Designing a nanobody against endoribonuclease YbeY

Target, bacterial endoribonuclease YbeY: MEKNKIHINCQIKNFDKTLVEMMKIAVKTTLARFNEKEHYSLSILICDDDKIKTLNATYRGISSPTDVLSFPTYERLPGTDELYLGDIAISFPTTIRQARENQHPVSQELSLLCIHGVLHLLGYDHETQEEESKMWALQNEILTALGMSTHVSGGLRA

Starting nanobody: EVQLVESGGGLVQPGGSLRLSCAASDYILDILYMGWYRQAPGKGREFVAAIFSDGDLYYADSVKGRFTISRDNSKNTVYLQMNSLRAEDTAVYYCAARDLFPRGYYYWGQGTQVTVSS

In silico complex, binder last:
Amino acid sequence: MEKNKIHINCQIKNFDKTLVEMMKIAVKTTLARFNEKEHYSLSILICDDDKIKTLNATYRGISSPTDVLSFPTYERLPGTDELYLGDIAISFPTTIRQARENQHPVSQELSLLCIHGVLHLLGYDHETQEEESKMWALQNEILTALGMSTHVSGGLRA
Amino acid sequence: EVQLVESGGGLVQPGGSLRLSCAASDYILDILYMGWYRQAPGKGREFVAAIFSDGDLYYADSVKGRFTISRDNSKNTVYLQMNSLRAEDTAVYYCAARDLFPRGYYYWGQGTQVTVSS
Repeated sequence: MEKNKIHINCQIKNFDKTLVEMMKIAVKTTLARFNEKEHYSLSILICDDDKIKTLNATYRGISSPTDVLSFPTYERLPGTDELYLGDIAISFPTTIRQARENQHPVSQELSLLCIHGVLHLLGYDHETQEEESKMWALQNEILTALGMSTHVSGGLRA
Repeated sequence: EVQLVESGGGLVQPGGSLRLSCAASDYILDILYMGWYRQAPGKGREFVAAIFSDGDLYYADSVKGRFTISRDNSKNTVYLQMNSLRAEDTAVYYCAARDLFPRGYYYWGQGTQVTVSS
């Protein structure tokens, strides 16, 4: 049985390769909680604030930077038996700032943003209190499985 | 507007080799992958090979061990080295690229003919 495939594209100079491996683990751990018979794939772009602001403006009509964006597509990539979930963009400068604000390692903040982005690709949202609580609980379960702190509150805004 | 331009097709004997090239006519900033498809007479278009922006390689089973996809340092040109060619490799070969974020948009070349005949 083939495993999930995560394509990491980095636009940050001297990006720590151990962070790439940690991102892959976070995404695979998230996907493992869903249909084990499906072979998922997705891509993550690690970028700066200017790039993610451009994506936000171009595709969402919002002229501001953000920490993570998700673009679901749900397609079979030609030549694979994989269900391609979509694309995620993460701002690394924002990741660093939020890690400092939340007083935890950059690796933990980056993992949380990956988990959050994947859950959005899978159709989770936090528009209602019920949705928010469910998404929070799942994110905390996954962080615990990664051996990371579960003392994160308010989702990605914490 | 991005266009993909293929070259390197032609007539070759069984067992021979050809090298296909595909170059983007404009700069593509956020390509997820570039690859090759082919369409033989009377058949549907089939996947041949792809190289992803992170370096991952995919091959159809029918070409594994005979074809090699590669990319130049600029990442704007991909190559398909085709060795040990067989009659069943005869097809029009199309270059394709998929970018990130514009909801899975694909770019296609016009195709280049590969004919394997004695």

The site on YbeY spans strands bearing Lys5, His7, Asn9 and Asp87, a loop running from Thr73 to Tyr84, and a hydrophobic patch where strand residues Leu45, Phe71 and Ala89 meet the helical Leu55 and Tyr59. All structures and binding outcomes here come from computation, not measurement. Residues are numbered sequentially along each chain rather than by an antibody scheme. Every mutation is made in the nanobody, starting from the best design so far, called the parent.

What do Phe52Tyr and Pro102Glu do together? Phe52 in CDR2 rests against the target's His7 and Leu77, and Pro102 in CDR3 against its Tyr59.

Result: The predicted effect is neutral, and the parent stays. Tyr52 keeps the same partners, probably because the ring is preserved, while Glu102 hydrogen bonds to Tyr59. Elsewhere, nanobody Tyr33 settles against target Pro78, and nanobody Arg98 comes away from target Tyr84.

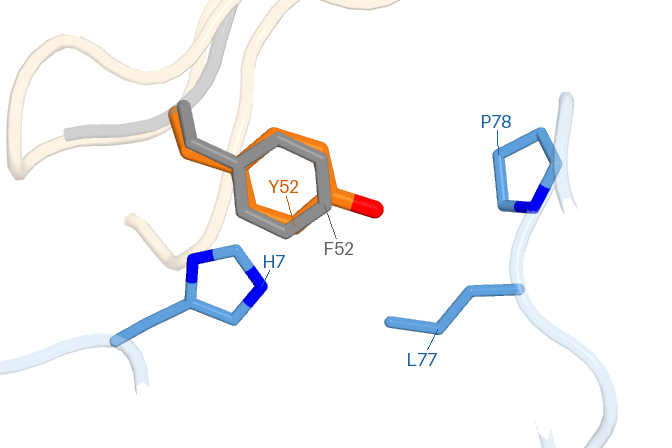
Phe52Tyr, with the old side chain in gray, the new one in orange, and target His7, Leu77 and Pro78 in blue. These views use one predicted model apiece and draw its polar contacts as dashes; the text goes by what most predictions agree on, which may be fewer bonds.

How does Arg98Leu fare? Arg98 in CDR3 forms salt bridges with the target's Glu75 and Asp87 and leans on its Tyr84.

Result: The mutation is computed to be strongly unfavorable and is dropped. The nanobody cannot be placed reliably, so its new contacts are unknown. Leucine has no charge to offer these acidic residues, which likely accounts for the loss.

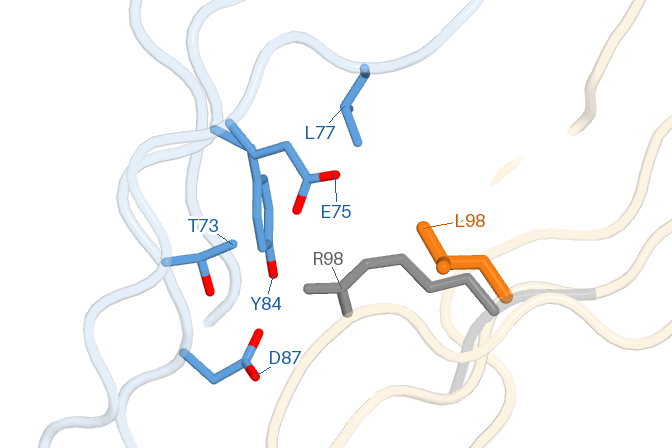
Arg98Leu among target Thr73, Glu75, Leu77, Tyr84 and Asp87.

What happens with Asp56Glu and Tyr58Lys in CDR2? Asp56 lies against the target's Lys5 and His7, forming a salt bridge with the lysine, and Tyr58 contacts target Thr80.

Result: Predicted binding is about the same, so neither is kept. Glu56 retains the Lys5 bridge but leaves His7, and Lys58 stays on Thr80 while pairing with target Glu82. Glu56 also sits near that acid, so repulsion may cancel the new attraction.

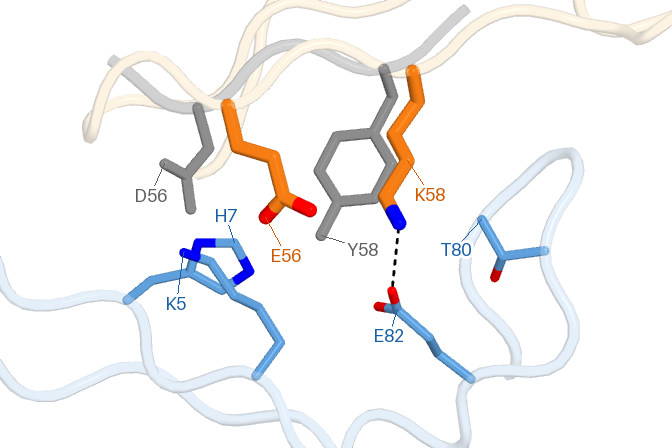
Tyr58Lys and Asp56Glu beside target Lys5, His7, Thr80 and Glu82.

What about Leu100Phe with Tyr106Val in CDR3? Leu100 sits against target Asp87, while Tyr106 only grazes target Glu75 and Pro78.

Result: The pair is computed to be neutral, and the parent stands. Phe100 keeps Asp87 and also reaches target Asn9 and Ser43, whereas Val106 has no lasting contact. Either these differences matter little or they offset each other.

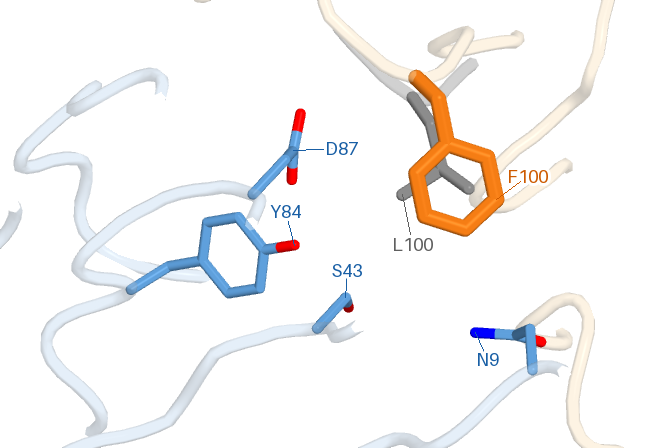
Leu100Phe with target Asn9, Ser43, Tyr84 and Asp87.

What follows from Asp30Gly and Leu100Ile? Asp30 in CDR1 hydrogen bonds to target Gln11 and forms a salt bridge with target Lys51. Leu100 contacts target Asp87.

Result: The predicted effect is negative, and the design is set aside. No dependable arrangement of the complex emerges. Glycine has no side chain to make the aspartate's polar contacts, a plausible cause, though the different branching of isoleucine may contribute.

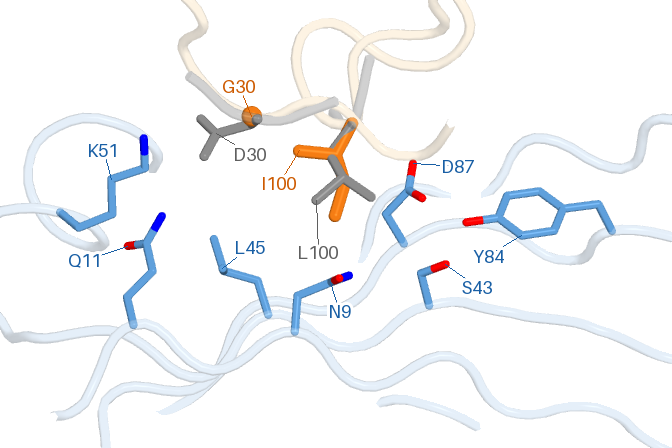
Leu100Ile and Asp30Gly with target Asn9, Gln11, Ser43, Leu45, Lys51, Tyr84 and Asp87.

How does the nanobody respond to Asp30Val, Asp56Ser and Tyr58Phe? On the target, Asp30 engages Gln11 and Lys51, Asp56 engages Lys5 and His7, and Tyr58 touches Thr80.

Result: This design is computed to be strongly unfavorable and is discarded. Its position on the target is uncertain. Removing the acidic partners of both Lys51 and Lys5 probably costs much of the charge pairing, but no single mutation can be blamed.

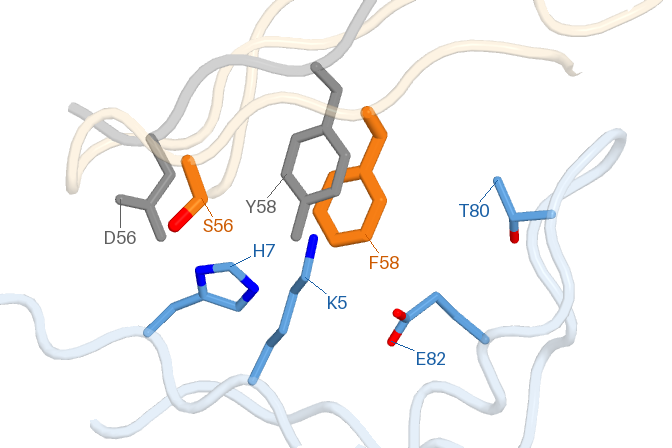
Tyr58Phe and Asp56Ser near target Lys5, His7, Thr80 and Glu82.

What is the effect of Leu100Arg with Phe101Asn? Leu100 touches target Asp87, and its CDR3 neighbor Phe101 nestles among the target's Leu45, Leu55, Tyr59, Phe71, Asp87, Ile88 and Ala89.

Result: The predicted effect is strongly negative, and the parent remains. The modelled complex is too uncertain to read. A small polar asparagine is likely a poor filling for a mostly hydrophobic pocket, and any attraction of Arg100 to Asp87 fails to compensate. The arginine could also be harmful itself.

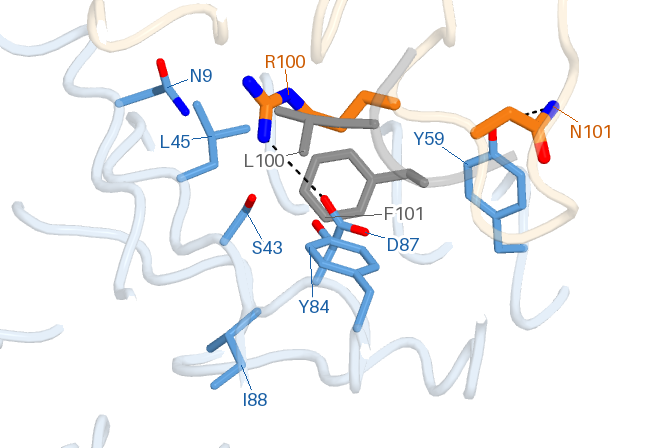
Phe101Asn and Leu100Arg with target Asn9, Ser43, Leu45, Tyr59, Tyr84, Asp87 and Ile88.

What does Gly104Gln do alone? Gly104 in CDR3 just brushes the target's Thr73 and Glu75.

Result: The prediction hardly moves, and the parent is unchanged. Gln104 finds no consistent partner in this design, suggesting that there is room here for a side chain but little immediate reward.

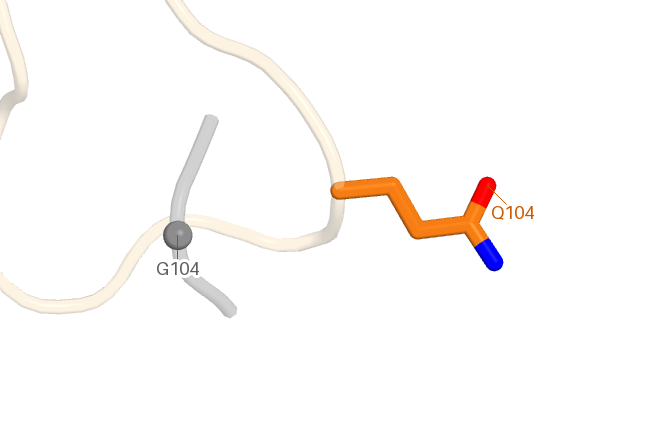
Gly104Gln, with the old nanobody overlaid on the new pose and no target residue close enough to draw.

How do Leu32Arg, Phe101Leu and Pro102Gly work out? Leu32 in CDR1 lies against target Tyr84, Phe101 occupies the hydrophobic pocket, and Pro102 meets target Tyr59.

Result: The combination is computed to be unfavorable and is not kept. Its contacts cannot be assigned with confidence. Leucine may fill the pocket less fully than a ring, glycine may loosen the loop, and arginine puts a charge at a nonpolar contact. Any of these could be responsible.

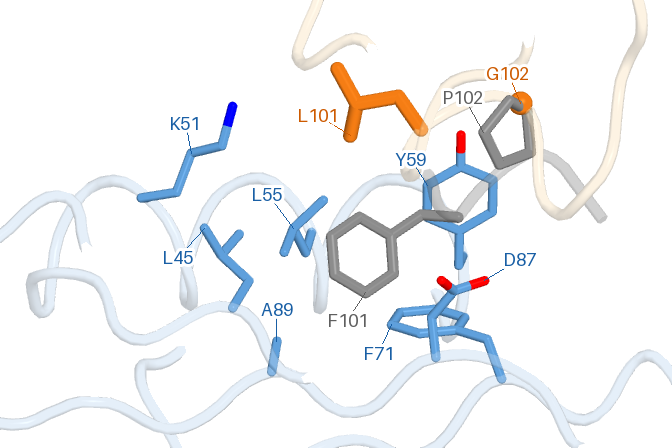
Phe101Leu and Pro102Gly with target Leu45, Lys51, Leu55, Tyr59, Phe71, Asp87 and Ala89.

What comes of Tyr33Phe, Tyr58Asn and Gly104Gln? Tyr33 in CDR1 skims target Leu77 and Pro78, Tyr58 rests on target Thr80, and Gly104 lightly meets target Thr73 and Glu75.

Result: The predicted effect is positive, and this design becomes the parent. Asn58 hydrogen bonds to target Lys5, Phe33 only grazes Leu77, and Gln104 again lacks a stable partner. Nanobody Pro102 eases away from target Tyr59. Since Gly104Gln is neutral alone, the new hydrogen bond or the loss of the hydroxyl at position 33 is a likelier explanation, though neither is tested separately.

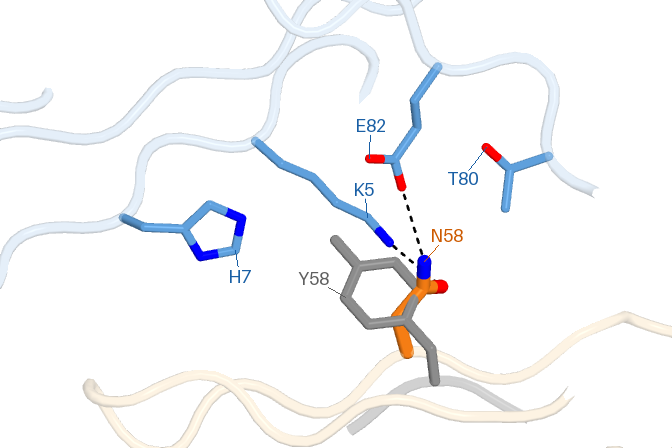
Tyr58Asn beside target Lys5, His7, Thr80 and Glu82.

What if Phe52Tyr is paired with Ser53Gly in CDR2? In this parent, Phe52 lies against target His7, and Ser53 hydrogen bonds to target Asn9.

Result: The pair is computed to be favorable, and both are carried forward. Tyr52 stays on His7, Gly53 keeps only a faint contact with Asn9, and nanobody Leu32 gains target Leu77. The nanobody's Asn58 loses its bond to target Lys5, and its Arg98 loses the bridge to target Asp87. These contacts do not readily explain the gain. Phe52Tyr earlier belongs to a neutral pair, so perhaps glycine helps by letting the loop settle differently.

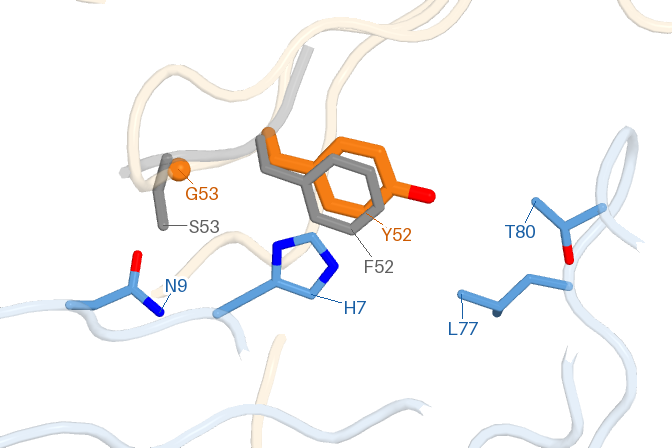
Phe52Tyr and Ser53Gly with target His7, Asn9, Leu77 and Thr80.

How does Pro102Glu fare alongside Arg103Gly in CDR3? Pro102 now only skims target Tyr59, while Arg103 lies against target Thr73.

Result: The predicted effect is positive, giving a new parent. Glu102 hydrogen bonds to Tyr59, and nanobody Phe101 gains a backbone hydrogen bond to the same residue. Gly103 makes only light contact with target Thr73 and Glu75. Glu102 also bonds to Tyr59 in the neutral first design, so the benefit may depend on a more flexible neighbor or on the mutations adopted since.

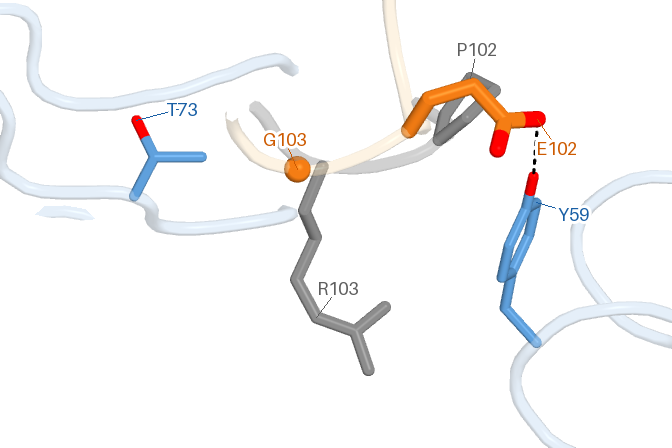
Arg103Gly and Pro102Glu near target Tyr59 and Thr73.

What does Asp99Leu do? Asp99 sits in CDR3 and has no persistent contact with the target.

Result: The mutation is computed to be favorable and joins the parent. Leu99 has no persistent contact either, while nanobody Glu102 loses its bond to target Tyr59 and nanobody Tyr106 loosens from target Pro78. The contacts leave the gain unexplained. Removing a negative charge near an acidic part of the target, or altering the loop's preferred shape, might help.

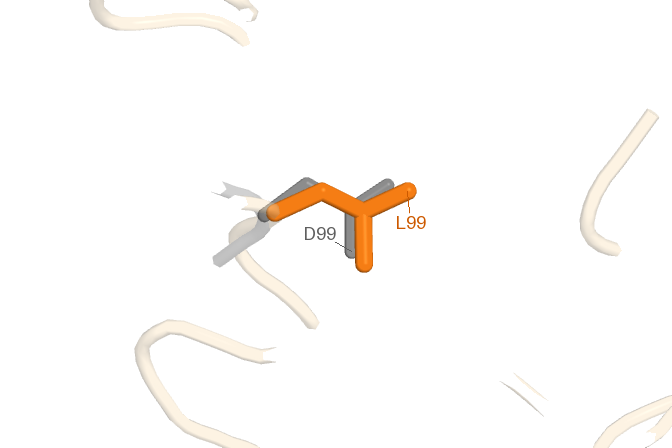
Asp99Leu, with no target residue near enough to draw.

What happens with Leu32Tyr and the reversion Tyr52Phe? Leu32 contacts target Tyr84, and Tyr52 now rests against target His7 and Leu77.

Result: The predicted effect is negative, so the parent is retained. Tyr32 still meets Tyr84, while Phe52 keeps only His7. Nanobody Asp54 gains a hydrogen bond to the backbone of target Ile8, but framework residues Tyr37 and Phe47 lose their hold on the target's Pro78 and Gly79 segment. The bulkier residue at 32 or the missing hydroxyl at 52 may shift how that loop sits.

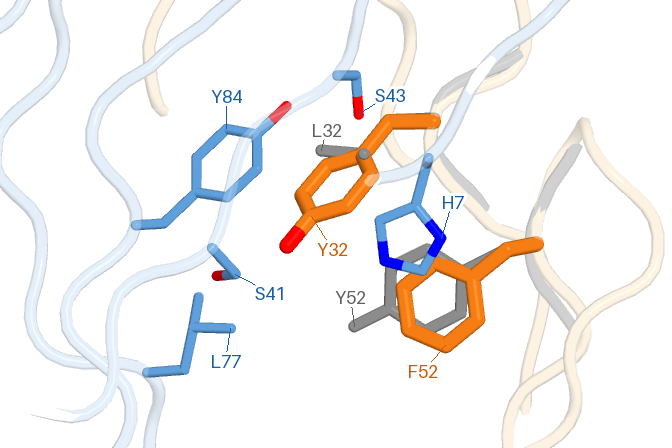
Leu32Tyr and Tyr52Phe with target His7, Ser41, Ser43, Leu77 and Tyr84.

What do Asp54Gln, Leu57Ile and Tyr106Trp do together? In CDR2, Asp54 lies against target His7, hydrogen bonds to it and makes a backbone hydrogen bond with target Asn9, while Leu57 grazes target Lys5. Tyr106 in CDR3 brushes target Pro78.

Result: The design is computed to be unfavorable and is dropped. Gln54 preserves the aspartate's contacts, Ile57 has no steady partner, and Trp106 rests on Pro78 and hydrogen bonds to target Glu75. Nanobody Tyr37 gains a bond to the Pro78 backbone, and Phe101 settles against target Tyr59. However, the nanobody's Phe47 leaves Pro78, its Tyr52 leaves target Leu77, and its Asp56 loses the salt bridge to Lys5. These losses, with less negative charge near Lys5, may outweigh the additions.

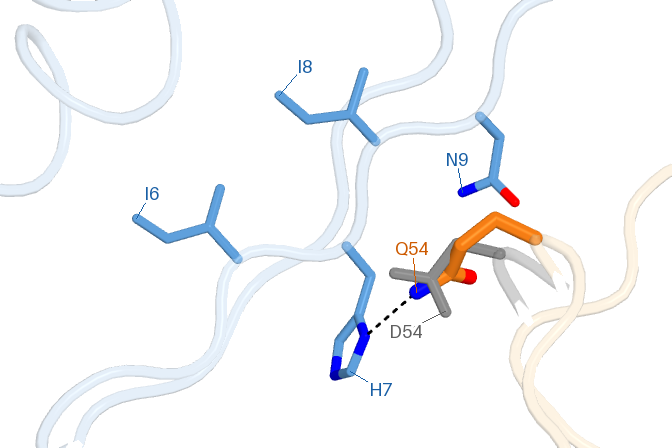
Asp54Gln beside target Ile6, His7, Ile8 and Asn9.

The best design overall is the parent formed by Asp99Leu, and its predicted binding is far better than that of the starting nanobody. It carries Tyr33Phe, Phe52Tyr, Ser53Gly, Tyr58Asn, Asp99Leu, Pro102Glu, Arg103Gly and Gly104Gln. Its interface is modelled with confidence, and here Gln104 lies against target Glu75 and hydrogen bonds to the backbone of target Thr73.

Final nanobody: EVQLVESGGGLVQPGGSLRLSCAASDYILDILFMGWYRQAPGKGREFVAAIYGDGDLNYADSVKGRFTISRDNSKNTVYLQMNSLRAEDTAVYYCAARLLFEGQYYYWGQGTQVTVSS

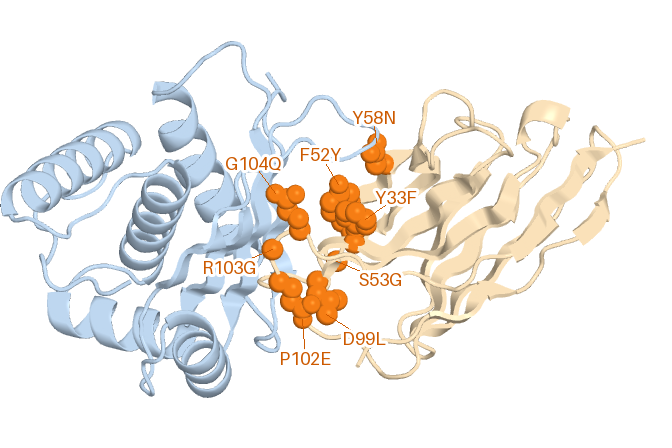
The whole final complex, with the target in pale blue, the nanobody in pale orange and side chains that differ from the start as orange spheres.

What does YbeY want from a binder? The predictions favor an aromatic ring at nanobody position 101, in the target pocket lined by Leu45, Leu55, Phe71 and Ala89, and arginine at 98 opposite target Glu75. They also favor acidic side chains at 30 and 56, facing target Lys51 and Lys5. Of these, only Arg98 is tested alone. Around them, the nanobody's Tyr52 and Asp54 hold target His7, its Leu32 and Leu100 meet target Tyr84 and Asp87, and its framework aromatics Tyr37 and Phe47 cover the target loop at Pro78.

Leucine is favored over aspartate at 99, and glycines at 53 and 103 belong to favorable combinations, although none of these makes a firm contact. The predictions argue against removing the charged partners, putting a smaller or polar residue at 101, or loosening the framework's hold on the Pro78 loop, even in exchange for new hydrogen bonds.